Client: The target is a Vibrio lysozyme inhibitor of the LprI family, with the sequence MYCASKIYGVVDDVLNDQYKNTVKLLSKEQSKSLKTVQIKWIRNRDDKCAKIIDGSVVLDLSCSTKLTVESIYYLKQIERNPNDFNLLLNEYERGE
The starting nanobody is EVQLVESGGGLVQAGGSLRLSCVASGISIEDDFMAWYRQPPGNERDWVATIYITKTAYADSVKGRFTVSRDNAKNTLYLQMNSLEPEDTATYYCWDGTRDIWGQGTLVTVSS

Folding the sequences together gives this model.
């Protein structure tokens, strides 16, 4: 039985909350940089987790959940260590 | 050593309640994506409930009867199971999805 959509829903909600909390601590310029990285990360996640089934693109929710948990980790590191923003943003962007 | 250890399983009559515990050692689970899964005898492992920071979700089959929670001071994940049915009979597993670590499981048997 697949409950992956409910699980992904929780993880996506946490991502949205964490992004908002992290942005609150950042300057306007830092927030712009984070938004750019976040958009690139979303596109990369969707590309990595996309499957083609019967000519349609289907998102592998287990894959998406795992990558989203990693994104939340980086956003929390930035929130907790805002003085290290440039270093942590670079680590996030590289996915390492 | 990093471990998740479940406890609280046992034999219970239908309609009864149990509280399962999952004690983490060697790591803090406060910020982790945590879940309960169960494996009924002879069947595949099924998702039961998730807690991640403050957000929770439940499988339809347990919603309204089971509650997942976490006590960060005790580094412990809980599953409160009420109104138990024979279909809830399974080995219950704690999973840290951030670290991909499983406990060894605790058996719950619900008799009619």
């Amino acid at each position: 039985m697949y409950c992956a959509s409910k699980i992904y829903g929780v993880v996506d909600d946490v991502l949205n909350d964490q992004y908002k909390n992290t942005v609150k601590l950042l300057s306007k310029e830092q927030s712009k940089s984070l938004k750019t990285v976040q958009i690139k990360w979303i596109r990369n996640r969707d590309d990595k987790c996309a499957k083609i089934i019967d000519g349609s693109v289907v998102l592998d929710l287990s894959c998406s959940t795992k990558l989203t948990v990693e994104s939340i980790y980086y956003l929390k590191q930035i929130e907790r260590n805002p003085n290290d923003f440039n270093l942590l943003l670079n680590e996030y962007e590289r996915g390492e | 050593e990093v471990q998740l250890v479940e406890s609280g399983g046992g034999l219970v009559q239908a309609g009864g309640s149990l509280r399962l515990s999952c004690v983490a050692s060697g790591i803090s689970i406060e910020d982790d994506f945590m879940a309960w899964y169960r494996q009924p005898p002879g069947n595949e492992r099924d998702w039961v409930a998730t807690i991640y920071i403050t957000k929770t979700a439940y499988a339809d089959s347990v919603k309204g009867r089971f509650t997942v929670s976490r006590d960060n001071a005790k580094n412990t994940l809980y599953l409160q199971m009420n109104s138990l049915e024979p279909e809830d009979t399974a080995t219950y597993y704690c999973w840290d999805g951030t670290r991909d670590i499983w406990g060894q499981g605790t058996l719950v048997t619900v008799s009619s």

Consultant: All structures and binding effects here are computed predictions, not measurements.

Client: Numbering sequentially along each chain, the first trial is F33→Y in the binder's CDR1. What happens?

Consultant: It is predicted to be damaging, so the starting design remains the incumbent. F33 rests against a mostly nonpolar patch formed by target I7, V11, T65 and V69. Tyrosine adds a hydroxyl that may be hard to accommodate in this arrangement, though the variant yields no reliable pose to inspect.

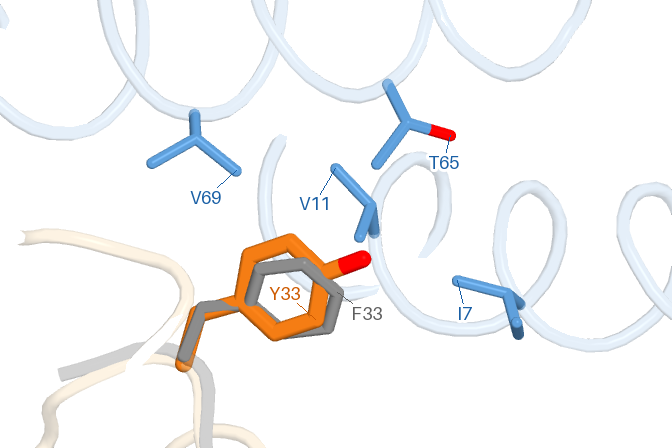
F33→Y laid onto the earlier pose, with the old side chain gray, the new one orange, and target I7, V11, T65 and V69 blue. In every panel, a dashed line is a polar contact in that particular model; some don't hold up in repeat predictions, and the text doesn't count them.

Client: What about Y58→T in CDR2?

Consultant: That is predicted to be tolerated, with no clear gain, and the incumbent stays. Both residues make a backbone hydrogen bond to target K6, which probably explains why the ring is dispensable here.

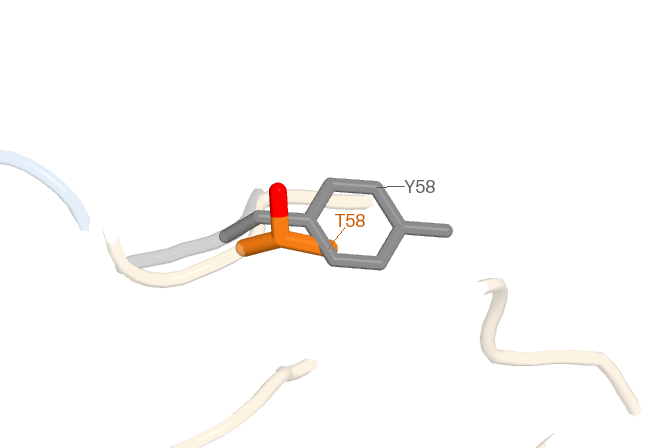
Y58→T, with no target residue close enough to be drawn.

Client: And D31→S in CDR1?

Consultant: It is predicted to diminish binding sharply and is dropped. Binder D31 lies against target K76 and forms a salt bridge with R80. The variant cannot be placed with confidence, but a short, neutral serine would presumably forfeit the attraction to these basic residues.

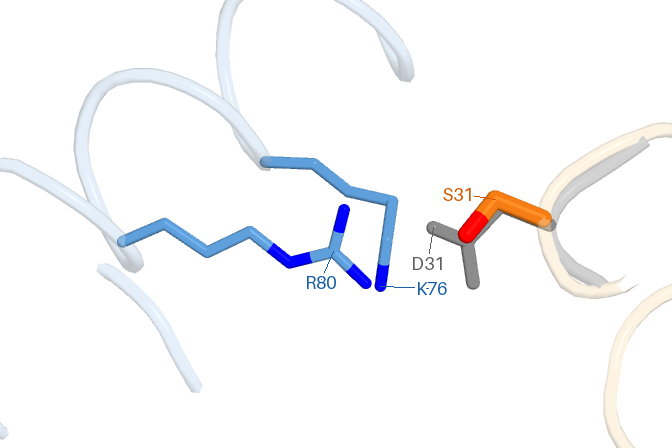
D31→S laid onto the earlier pose, beside target K76 and R80.

Client: How does T56→I + A57→K in CDR2 fare?

Consultant: The pair is computed to be strongly unfavorable, and neither mutation is kept. In the incumbent, T56 only grazes target V10, while A57 brushes K6 and V10. No dependable pose emerges for the variant. A lysine might be repelled by target K6, or the larger side chains might crowd the helix, but their effects cannot be separated.

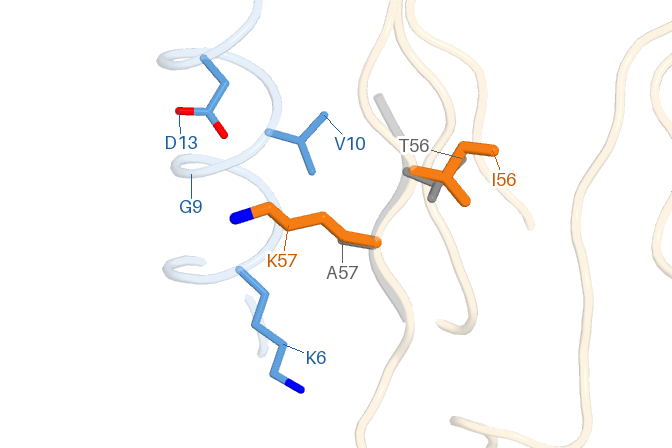
T56→I + A57→K laid onto the earlier pose, with target K6, G9, V10 and D13.

Client: What does Y52→M do in the same loop?

Consultant: It is predicted to be very damaging, so Y52 stays. Its ring covers a hydrophobic surface made of target V11, V14, V69 and I72. Methionine is nonpolar, but its flexible chain may fit that surface less well. That is an inference, since the variant's placement is uncertain.

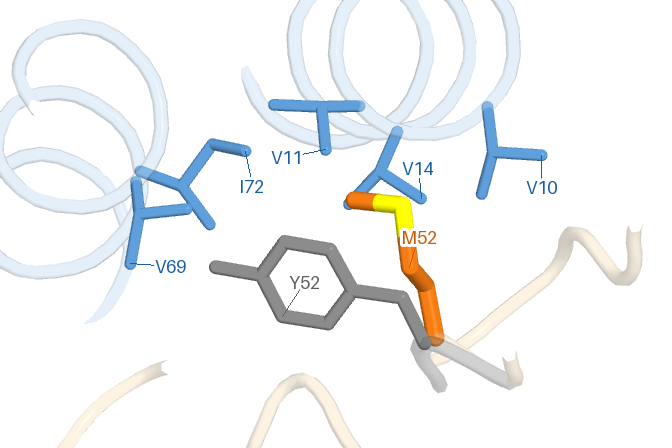
Y52→M laid onto the earlier pose, among target V10, V11, V14, V69 and I72.

Client: Back in CDR1, what about D31→Y?

Consultant: This is computed to be highly unfavorable, and the incumbent stands. There is no trustworthy pose, but tyrosine cannot reproduce the salt bridge to target R80. With both a small and a large neutral replacement faring badly, the negative charge looks important.

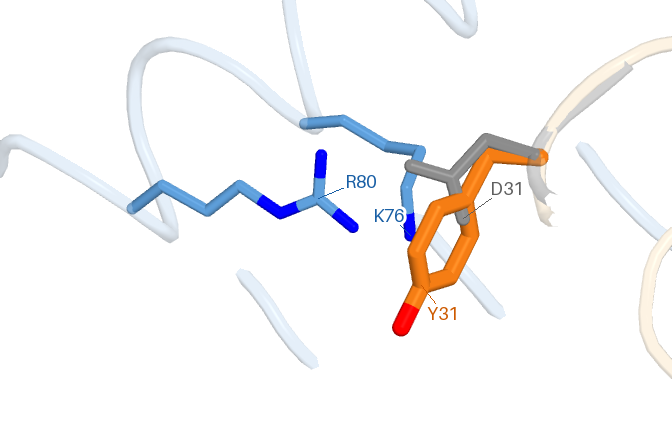
D31→Y laid onto the earlier pose, near target K76 and R80.

Client: And Y52→R in CDR2?

Consultant: Arginine is predicted to diminish binding greatly and is not carried forward. Its position is unresolved, but in the incumbent's arrangement it would bring a charge among the target's valines and I72. Shedding water from that charge would probably be costly.

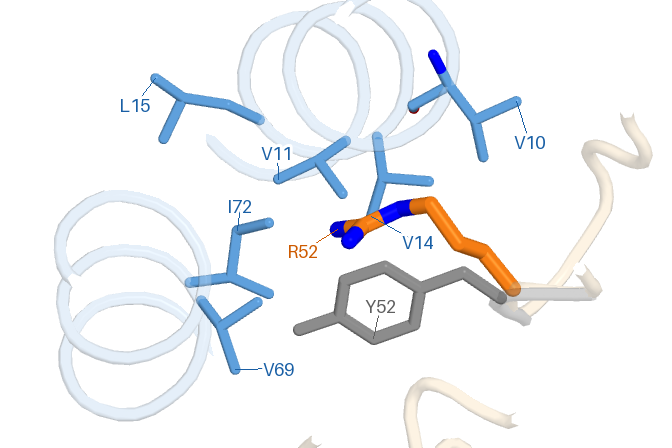
Y52→R laid onto the earlier pose, with target V10, V11, V14, L15, V69 and I72.

Client: What comes of T50→L in CDR2?

Consultant: It is predicted to boost binding, and this variant becomes the incumbent. Threonine hardly reaches target I7 and V10, whereas leucine settles against both. A longer, nonpolar side chain plausibly fills the space beside these hydrophobic residues.

The pose also shifts. Binder F33 gains target V14 and loses T65, binder W47 trades target C3 for S5, and binder Y52 forms a hydrogen bond to target Q18. Binder D31 stops packing against target K76. The benefit may therefore reflect more than the leucine's own contacts.

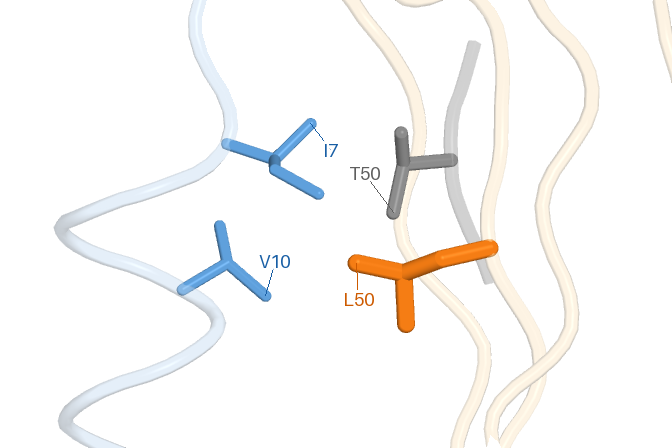
T50→L beside target I7 and V10.

Client: On that background, what about F33→Y + T54→D, spanning CDR1 and CDR2?

Consultant: Together they are predicted to be advantageous, and both join L50 in the incumbent. The contacts do not readily explain why. F33 touches target I7, V11, V14, V69 and I72, but Y33 keeps only V69. T54 has no stable contact, and D54 sits near the similarly charged target D17.

The binder moves again, bringing its D31 onto target K76, its W47 onto C3 instead of S5, and its Y52 onto V11. Binder L50 loses target V10, and the hydrogen bond to target Q18 disappears. F33→Y alone is predicted to be damaging in the starting design, so context may matter, but neither mutation can take the credit separately.

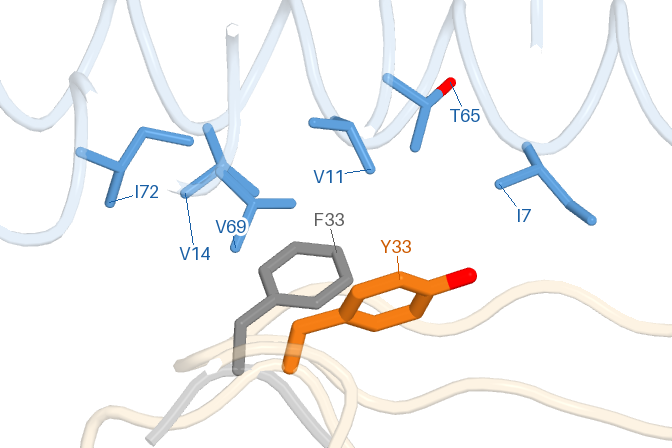
F33→Y with target I7, V11, V14, T65, V69 and I72.

Client: How does A57→Q + Y58→L in CDR2 compare?

Consultant: It is predicted to be severely damaging, leaving the incumbent in place. Q57 adds target V10 to alanine's contact with K6, and some packing appears elsewhere. However, target K6 loses both the backbone hydrogen bond from binder position 58 and the salt bridge from framework D60, while binder T98 leaves target V69. Those losses may outweigh the extra packing.

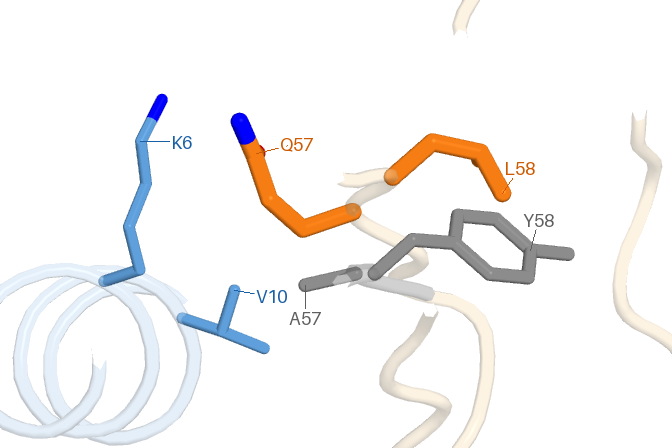
A57→Q + Y58→L with target K6 and V10.

Client: What about Y33→L in CDR1 with a CDR2 change, as Y33→L + T56→W?

Consultant: The combination is computed to be roughly neutral and is not adopted. Binder position 33 switches from target V69 to V11, while W56 finds no lasting partner despite its size. Binder L50 and I53 gain target V10 and K76 respectively, but binder K63 comes near the positive target K6. Gains and costs may cancel.

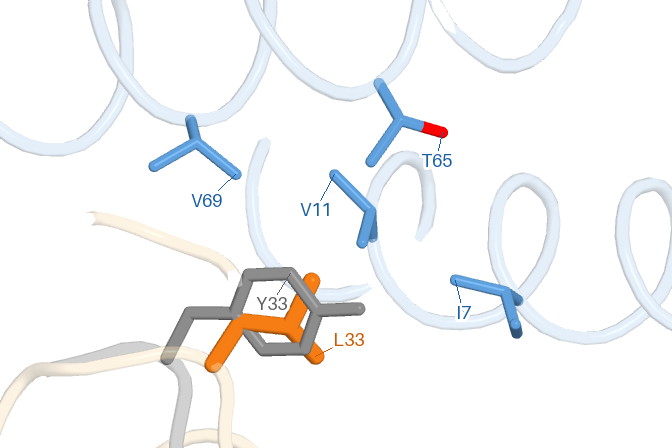
Y33→L with target I7, V11, T65 and V69.

Client: And E30→F + Y58→L, in those same two loops?

Consultant: This trial is predicted to diminish binding, so both are discarded. Binder position 30 only skims target R80 before and after, and L58 keeps the backbone hydrogen bond to target K6 this time. Binder L50 and D60 gain packing, while binder K63 again approaches target K6. The contacts give no clear cause, although removing an acid near R80 could weaken longer-range attraction.

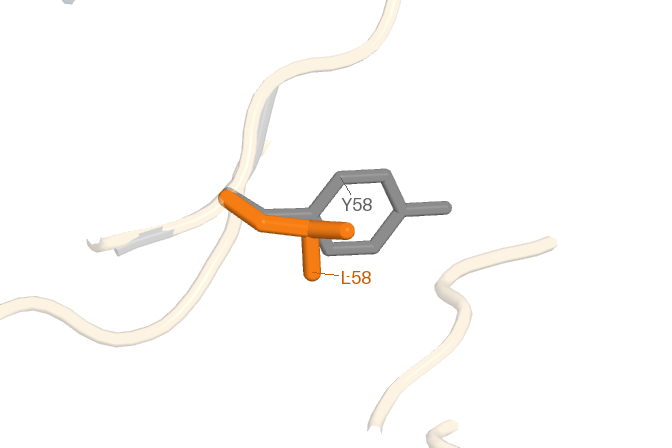
Y58→L, with no target residue near enough to be drawn.

Client: What does R99→K in CDR3 do?

Consultant: The swap is predicted to be tolerated, with essentially no change, and the incumbent keeps R99. Neither side chain consistently touches the target, and the positive charge is preserved.

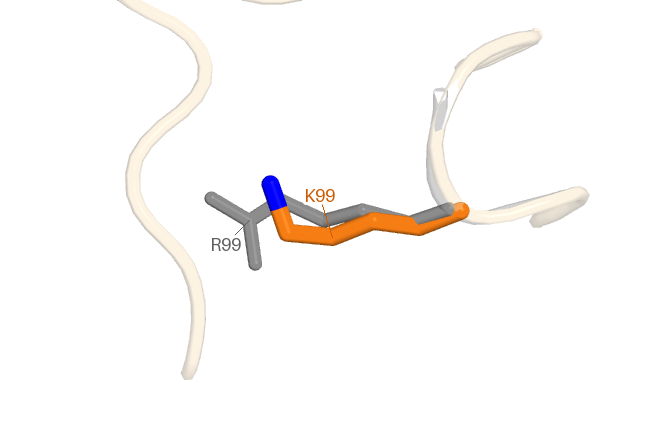
R99→K, with no target residue within drawing distance.

Client: How about Y52→E in CDR2?

Consultant: Glutamate is computed to be very unfavorable and is set aside. Y52 lies on target V11, V14, V69 and I72, which offer a carboxylate no partner. The variant has no convincing pose, but together with the arginine trial it suggests that this patch accepts neither charge.

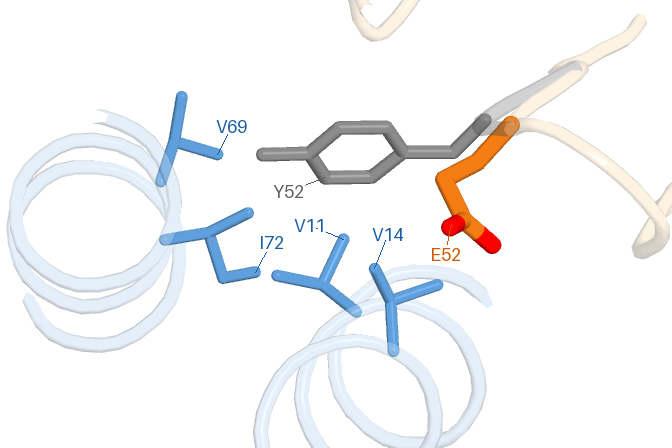
Y52→E laid onto the earlier pose, with target V11, V14, V69 and I72.

Client: What happens with D31→E + I53→T, in CDR1 and CDR2?

Consultant: They are predicted to diminish binding substantially, and the incumbent holds. E31 retains the salt bridge to target R80 but no longer rests on K76. I53 lightly touches target V14, Q18 and K76, whereas T53 brushes only V14. Binder L50 gains target V10, and binder T98 loses V69. The longer acid may fit poorly, or isoleucine's nonpolar bulk may be missed; this trial cannot distinguish them.

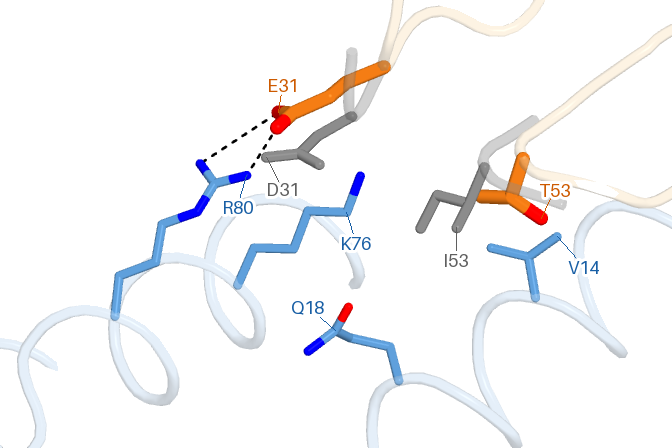
D31→E + I53→T with target V14, Q18, K76 and R80.

Client: And Y52→I in CDR2?

Consultant: Isoleucine is predicted to be advantageous and enters the incumbent. It keeps target V14 and I72 while giving up V11 and V69. Binder Y33 gains target T65, and binder D54 is no longer close to target D17, although binder K55 and T98 lose packing on target D13 and V69 respectively.

A compact, branched side chain may let the loop settle with less repulsion. Methionine's poor result suggests that being nonpolar is not enough, though that trial uses a different background.

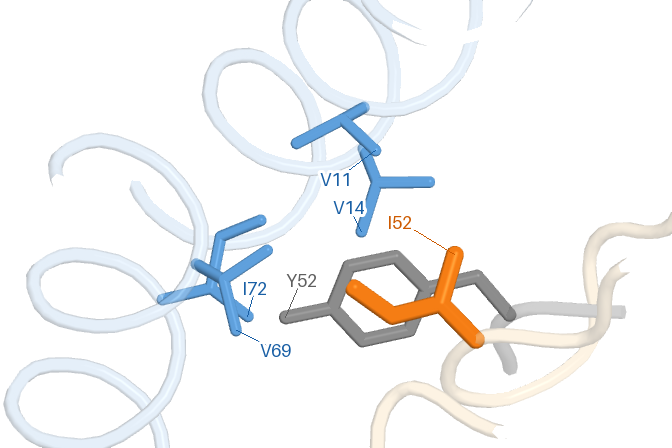
Y52→I with target V11, V14, V69 and I72.

Client: Which design is best overall?

Consultant: The one carrying F33→Y + T50→L + Y52→I + T54→D. These mutations together are predicted to boost binding greatly over the start, with a confidently modelled interface.
Its sequence is EVQLVESGGGLVQAGGSLRLSCVASGISIEDDYMAWYRQPPGNERDWVALIIIDKTAYADSVKGRFTVSRDNAKNTLYLQMNSLEPEDTATYYCWDGTRDIWGQGTLVTVSS

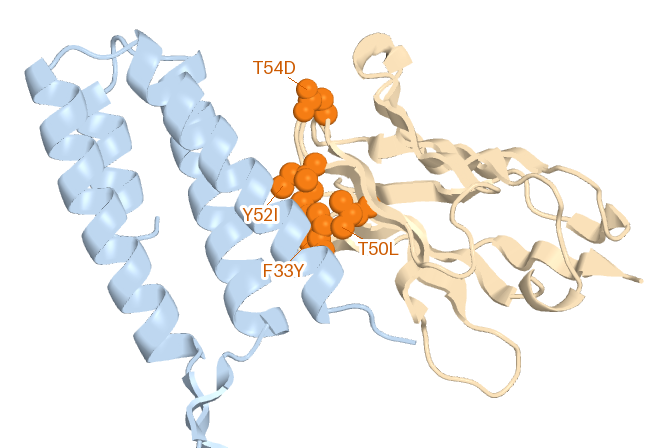
The whole final complex, with the target pale blue, the binder pale orange and the side chains that differ from the start as orange spheres.

Client: What does this target want from a binder?

Consultant: The predictions favor well-fitted nonpolar packing on its helices, flanked by acids that meet its basic residues. In the middle, binder L50 covers target I7, binder I52 meets V14 and I72, and binder Y33 lies on T65 and V69. Binder I53 and K55 also touch target V14, and framework W47 rests on target C3, K6 and I7. Leucine is favored over threonine at position 50 and isoleucine over tyrosine at 52, while the choice of bulky residue at 33 appears to depend on context.

On one flank, the predictions favor aspartate at binder position 31, which ends up forming salt bridges with target K76 and R80. On the other, target K6 is held by binder D60 and the backbone at position 58, despite binder K63 nearby. They disfavor neutral replacements at 31, either charge or methionine at 52, and the paired mutations that enlarge position 57. Extra packing is not expected to be enough when it comes with the loss of those polar anchors.